Scientist: How does a binder grip a site where exposed hydrophobic side chains and a strand edge lie among acidic residues? That is the problem posed by the hydrogenase assembly chaperone HypC/HupF from Corynebacterium. The binder is a nanobody, numbered sequentially along its chain.

The target is: MCFGVPGKIIEVTAGPLPTGRVQYNAIASEPVKECSLMYLPEAEVGDYVLVQNKIAVTLMNEDEATECIEELRKNNLLDELPN

The starting nanobody is: QVQLQESGGGLVMTGGSLRLSCAVSGRSSGKYFMAWFRQAPGKEREFVSGMSRNGSRTYSADSVKDRFTISRDKTKNTVYLQMNSLKPEDTAVYYCAAASFYTVGQEYLEEMYNYWGQGTQVTVSS

Computed backbone of the complex, before any changes:
Amino acid sequence: MCFGVPGKIIEVTAGPLPTGRVQYNAIASEPVKECSLMYLPEAEVGDYVLVQNKIAVTLMNEDEATECIEELRKNNLLDELPN
Amino acid sequence: QVQLQESGGGLVMTGGSLRLSCAVSGRSSGKYFMAWFRQAPGKEREFVSGMSRNGSRTYSADSVKDRFTISRDKTKNTVYLQMNSLKPEDTAVYYCAAASFYTVGQEYLEEMYNYWGQGTQVTVSS
Repeated sequence: MCFGVPGKIIEVTAGPLPTGRVQYNAIASEPVKECSLMYLPEAEVGDYVLVQNKIAVTLMNEDEATECIEELRKNNLLDELPN
Repeated sequence: QVQLQESGGGLVMTGGSLRLSCAVSGRSSGKYFMAWFRQAPGKEREFVSGMSRNGSRTYSADSVKDRFTISRDKTKNTVYLQMNSLKPEDTAVYYCAAASFYTVGQEYLEEMYNYWGQGTQVTVSS
């Protein structure tokens, strides 16, 4: 069960404190937010993440993210974004 | 879906070595957090070793971390468990597992893994 809106990584900045830009395509405005990839340094552009307090904590592939987004849509939960 | 098939189990003497293989097939077969679990008779299944999707980060239970090494051949979609200095306590059925979600800090939990192989028996004799 997915606990939050997955966002797609569209940009990664490598280094000792890696960061990612994450686009929430399931949200109408398609917002882009920055997060830390400090715990998921293997994350790549095209991967999906769940973000808590601006830190990516869950990594998933597109198939799993699509299923999660469809479940959230069916339950009318896509108007909520992580911080 | 993803299918996992283990091989390489068998009988080995104490102090010996074995290498287990896990063939991974199906959609997106290269994009899973992979792990080995084992279950000895009368015990619950326990985490042995795991590896991030690209192989850059590995995790091992304390009881095996100096003896077992998980690895991956990216071109063959195959995950390996090299087991050295085997002990009778390592006798178990070894399972390959895959997770389509990876949540930081939960790599040791069975519940994180949604695809499982059928297992391969490893027996270590005195």

Colleague: The structures and outcomes here are all computed, so they are plausible but unmeasured. In CDR3, binder Y102 and V104 make backbone hydrogen bonds with target L59 and V57, respectively. CDR2 lies beside target P41, E42 and D47. Each mutant is compared with the parent, meaning the best design so far.

Scientist: What does the binder swap N114Y do in CDR3?

Colleague: It is predicted to weaken binding. Neither asparagine nor tyrosine keeps in contact with the target. Binder R53 loses its contact with target L59, but nothing at the swapped position explains the result.

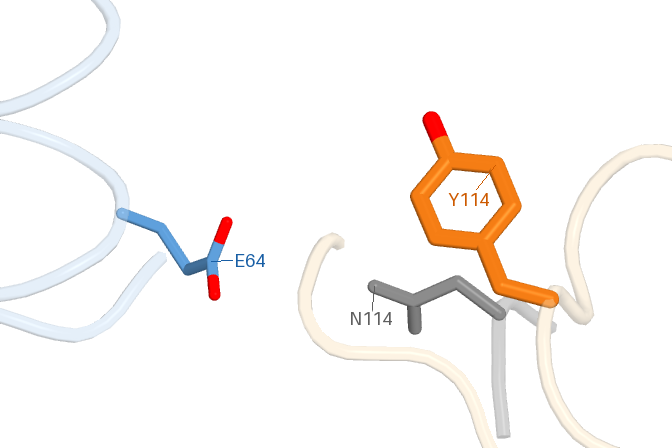
N114Y with target E64, showing the old side chain in gray, the new one in orange and the target in blue. Here and below, any dashes link polar atoms that lie close in one sampled model; the text counts only contacts that most of the models share.

Scientist: And F101R, in the same loop?

Colleague: Computed binding goes up, and this mutant becomes the parent. Phenylalanine rests against target M60 and E64, while arginine keeps both contacts and adds target T58. Its long hydrocarbon stem probably replaces the ring's packing, with a positive tip that suits the acidic surroundings.

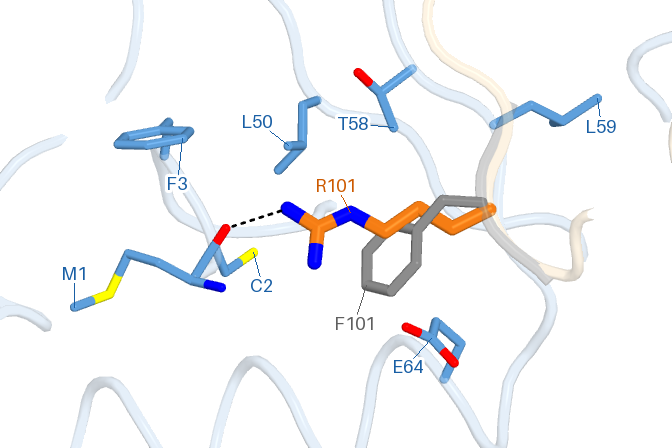
F101R with target residues including M1, T58, L59 and E64.

Scientist: What about S100I next door?

Colleague: Predicted affinity decreases sharply. Serine donates a hydrogen bond to target E64, on a helix, whereas isoleucine can only lean against that residue. Replacing a carboxylate's polar partner with hydrocarbon is likely costly.

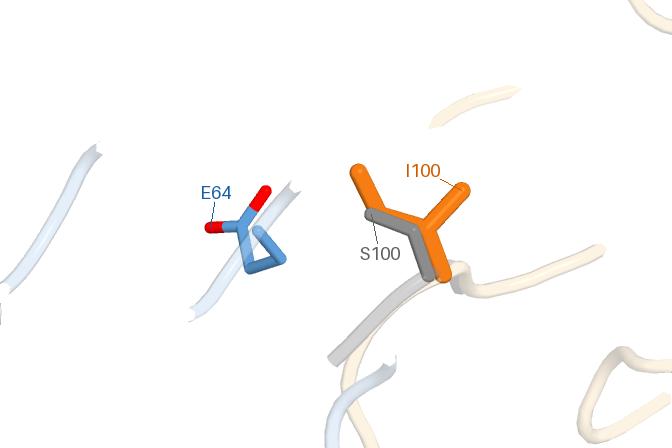
S100I with target E64.

Scientist: In CDR2, how does R53I fare?

Colleague: It is a much poorer predicted binder. Arginine forms a salt bridge with target D47 and lies against target L59. Isoleucine loses the bridge and only grazes the leucine. A salt bridge appears between binder K31 and target E44, but evidently does not compensate.

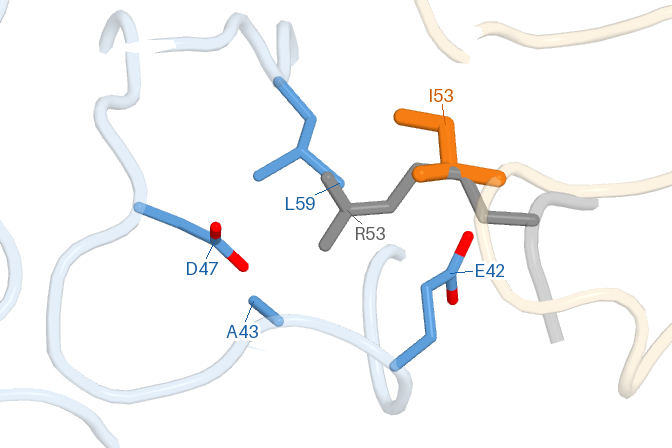
R53I with target E42, A43, D47 and L59.

Scientist: What happens with T103R in CDR3?

Colleague: Computed binding goes down steeply. Threonine and arginine both hydrogen-bond to target T58, so the contacts do not explain the drop. Perhaps a long, flexible side chain supports this stretch of paired backbone less well than compact, strand-favoring threonine.

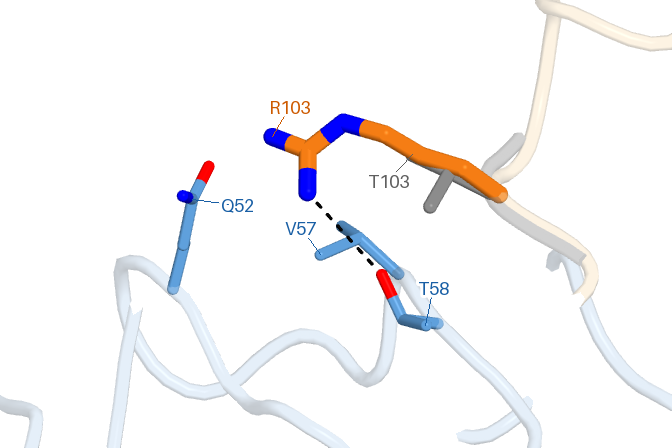
T103R with target Q52, V57 and T58.

Scientist: And R53N, back in CDR2?

Colleague: That swap is predicted to be harmful. Asparagine has no lasting target contact, giving up both the bridge to D47 and the packing with L59. Binder K31 gains a salt bridge to target E44, contact with target D47 and a backbone hydrogen bond to target N61. These may cushion the loss, but both replacements suggest that arginine's reach and charge matter.

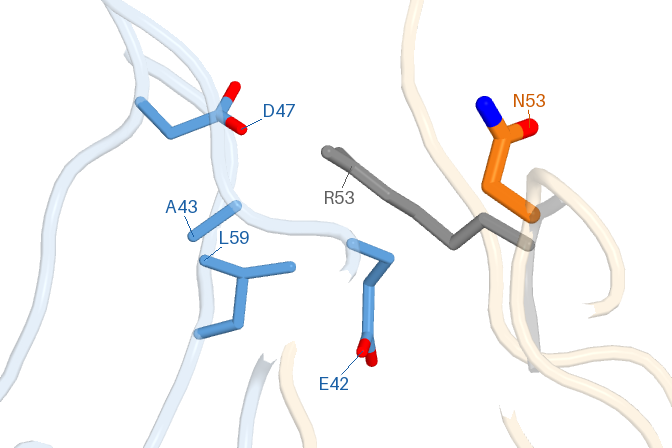
R53N with target E42, A43, D47 and L59.

Scientist: What if R101Y puts a ring back at that CDR3 position?

Colleague: Predicted affinity decreases, so R101 stays. Tyrosine touches target T58, M60 and E64 just as arginine does. Since phenylalanine and tyrosine both trail arginine, positive charge is a likelier advantage than the added contact with target T58.

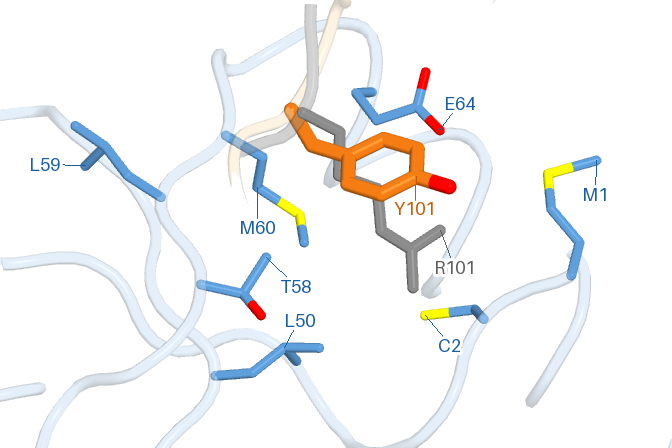
R101Y with target residues including T58, M60 and E64.

Scientist: How about the neighboring swap Y102K?

Colleague: It is predicted to weaken binding. Lysine keeps the backbone hydrogen bond to target L59 and the contact with target L40, and even adds a salt bridge to target E42. However, binder R53 loses its packing with target L59. The broad ring may cover this hydrophobic patch better, and an exposed ion pair may repay little because water competes for both charges.

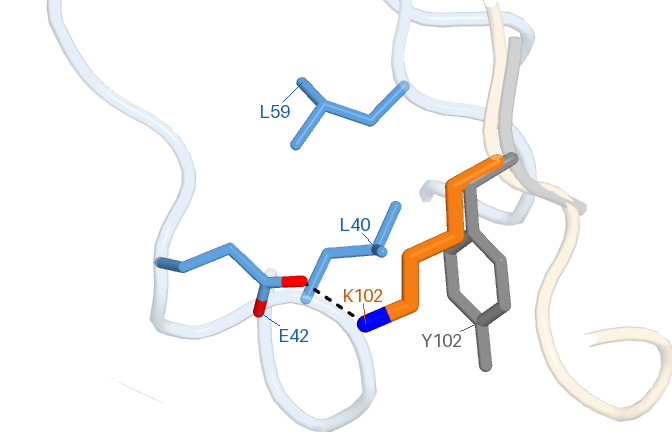
Y102K with target L40, E42 and L59.

Scientist: What does T103V do?

Colleague: Computed binding goes down. Valine has nearly threonine's shape but lacks its hydroxyl, so the hydrogen bond to target T58 gives way to faint contact with target V57 and T58. That points to a useful role for the hydroxyl, although the mutant also gains a salt bridge from binder R27 to target D63.

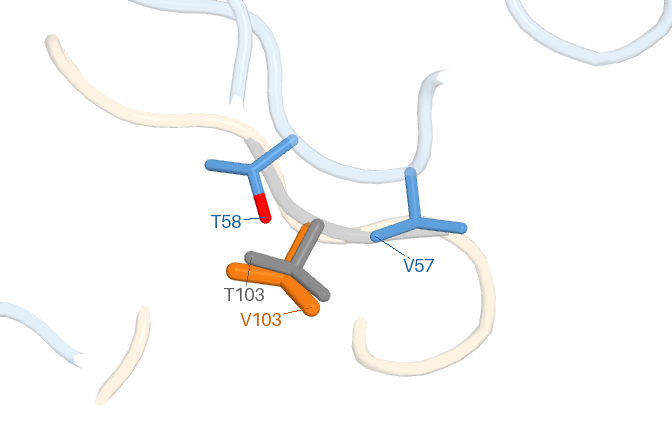
T103V with target V57 and T58.

Scientist: And S100L?

Colleague: This is a far poorer predicted binder. Like isoleucine, leucine touches target E64 without replacing serine's hydrogen bond. The two branch differently yet fare alike, suggesting that the trouble is lost polarity, added bulk or both.

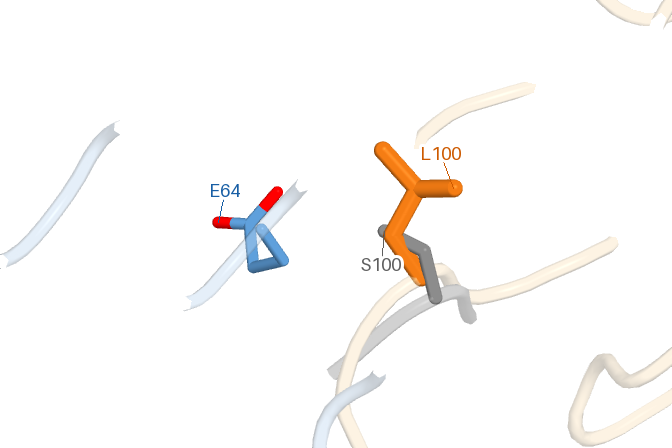
S100L with target E64.

Scientist: What comes of Y102G?

Colleague: Predicted affinity decreases greatly. The backbone hydrogen bond to target L59 survives, but glycine has no side chain to set against target L40. New contact between binder F33 and target L59 does not rescue it. Lysine retains the L40 contact and costs less, so side-chain packing probably matters, and glycine may also loosen the loop.

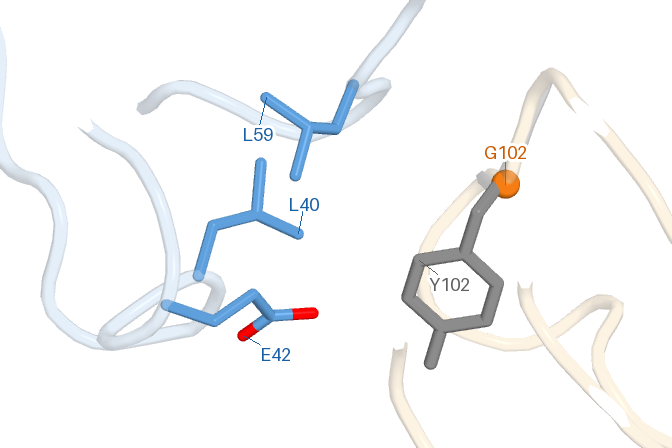
Y102G with target L40, E42 and L59.

Scientist: How does T103Y compare with the parent?

Colleague: It is predicted to be very harmful. Tyrosine lies against target T58 without threonine's hydrogen bond, and binder R101 loses contact with target M60. With arginine and tyrosine both costing more than valine, this position appears to favor a small side chain.

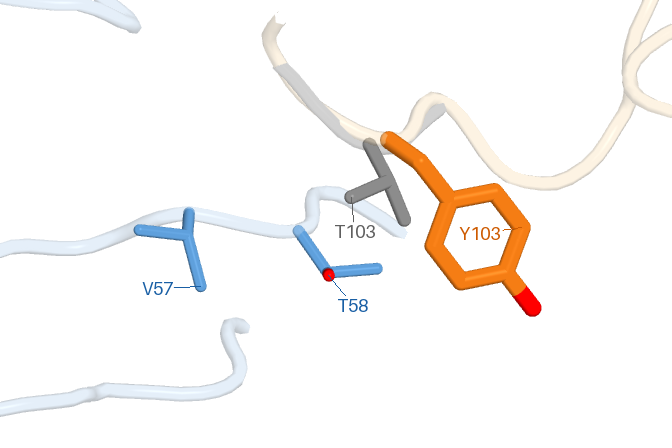
T103Y with target V57 and T58.

Scientist: What about N54D in CDR2?

Colleague: It is predicted to strengthen binding, so the parent now carries F101R/N54D. Both asparagine and aspartate sit against target E42. Placing a negative charge beside a glutamate would ordinarily look unfavorable, and the contacts leave this gain unexplained.

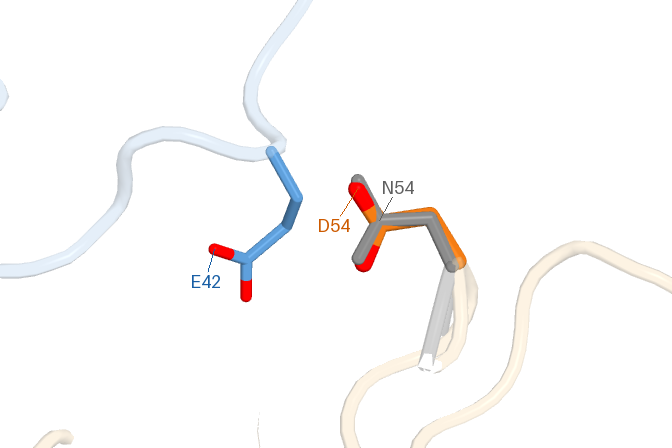
N54D with target E42.

Scientist: And S52Y, in that same loop?

Colleague: Computed binding goes down a long way. Serine only brushes target E42. Tyrosine makes fuller contact with it, but binder D54 loses its own, while binder F33 gains contact with target L59. The large ring may force CDR2 to sit differently.

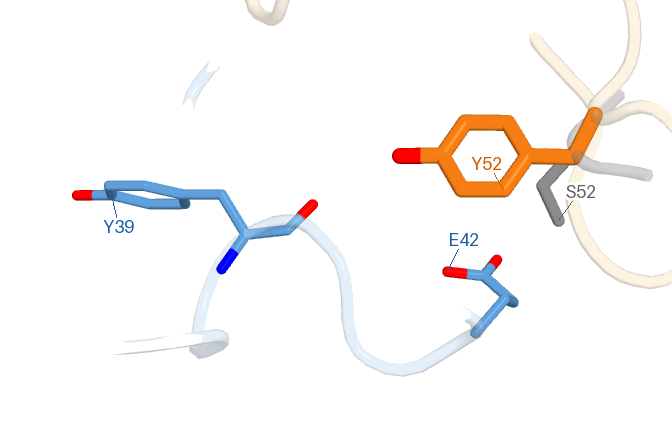
S52Y with target Y39 and E42.

Scientist: What does E111S do, farther along CDR3?

Colleague: It is predicted to be harmless, with about the same computed binding, and the parent keeps E111. Neither glutamate nor serine has a persistent target contact, which fits the lack of effect.

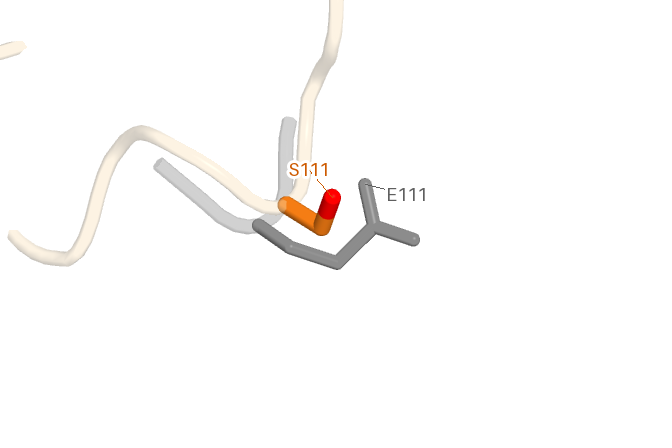
E111S, with no target residue close enough to be drawn.

Scientist: How does Y32N fare in CDR1?

Colleague: Predicted affinity increases, and the swap joins the parent. Tyrosine makes only glancing contact with target N61, and asparagine has no steady partner on the target. No new interaction accounts for the gain, though shedding a bulky ring at the rim might let the loops settle better.

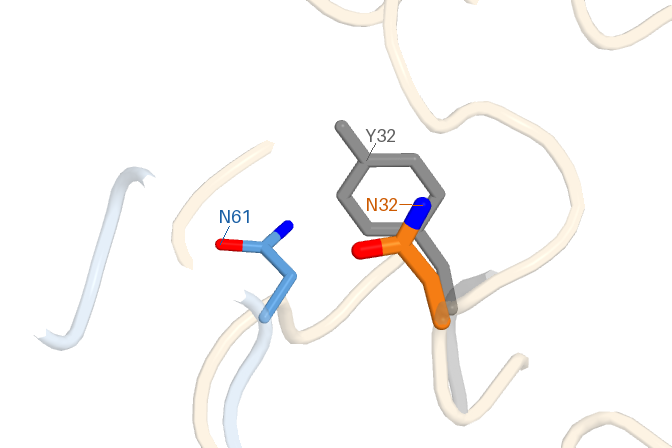
Y32N with target N61.

Scientist: And S52G in CDR2?

Colleague: It is predicted to weaken binding greatly. Serine's light touch on target E42 disappears, as does the contact between binder D54 and that glutamate. Since tyrosine disrupts the same D54 contact, serine may help shape the loop, being less flexible than glycine and less bulky than a ring.

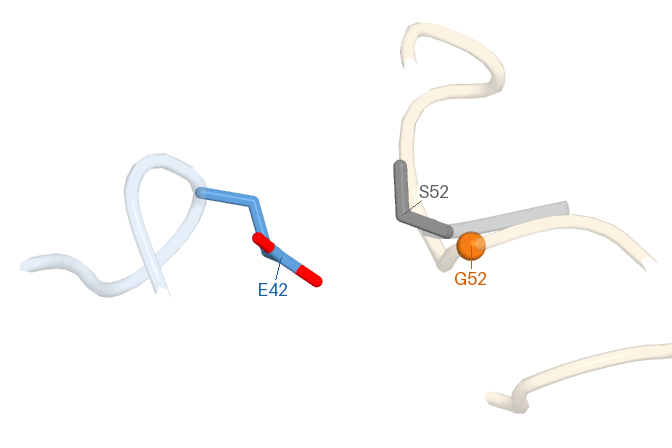
S52G with target E42.

Scientist: Which design comes out best overall?

Colleague: The Y32N/N54D/F101R mutant, a far better predicted binder than the start. In its confidently modelled interface, binder R101 forms a salt bridge with target E64 and a hydrogen bond to the backbone of target M1, while binder R27 pairs with target D63.

Its sequence is: QVQLQESGGGLVMTGGSLRLSCAVSGRSSGKNFMAWFRQAPGKEREFVSGMSRDGSRTYSADSVKDRFTISRDKTKNTVYLQMNSLKPEDTAVYYCAAASRYTVGQEYLEEMYNYWGQGTQVTVSS

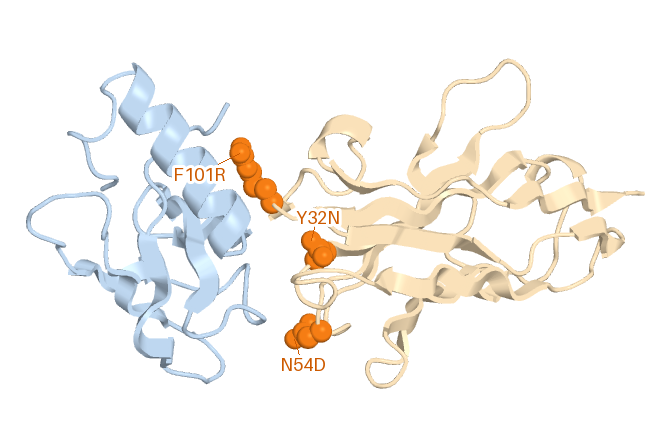
The whole final complex, with the target pale blue, the binder pale orange and the side chains changed by Y32N/N54D/F101R as orange spheres.

Scientist: So what does this target want from a binder?

Colleague: The predictions favor a CDR3 that pairs its backbone with target V57 and L59 and covers the nearby hydrophobic surface. Binder Y102 lays a ring against target L40, and binder V104 contacts target Y39, L40 and V57, though no swap tests it. Small hydroxyl-bearing residues suit binder positions 100 and 103, facing target E64 and T58. Long, positive arginines suit binder positions 53 and 101, reaching target D47 and E64. Elsewhere on the binder, the predictions prefer serine at 52, aspartate at 54 and asparagine at 32, for less certain reasons.

They argue against bulky side chains at binder positions 52, 100 and 103, glycine at 52 or 102, and giving up either of those arginines. Although the site is acidic, positive charge is favored only in particular places: at binder positions 102 and 103, adding it decreases predicted affinity.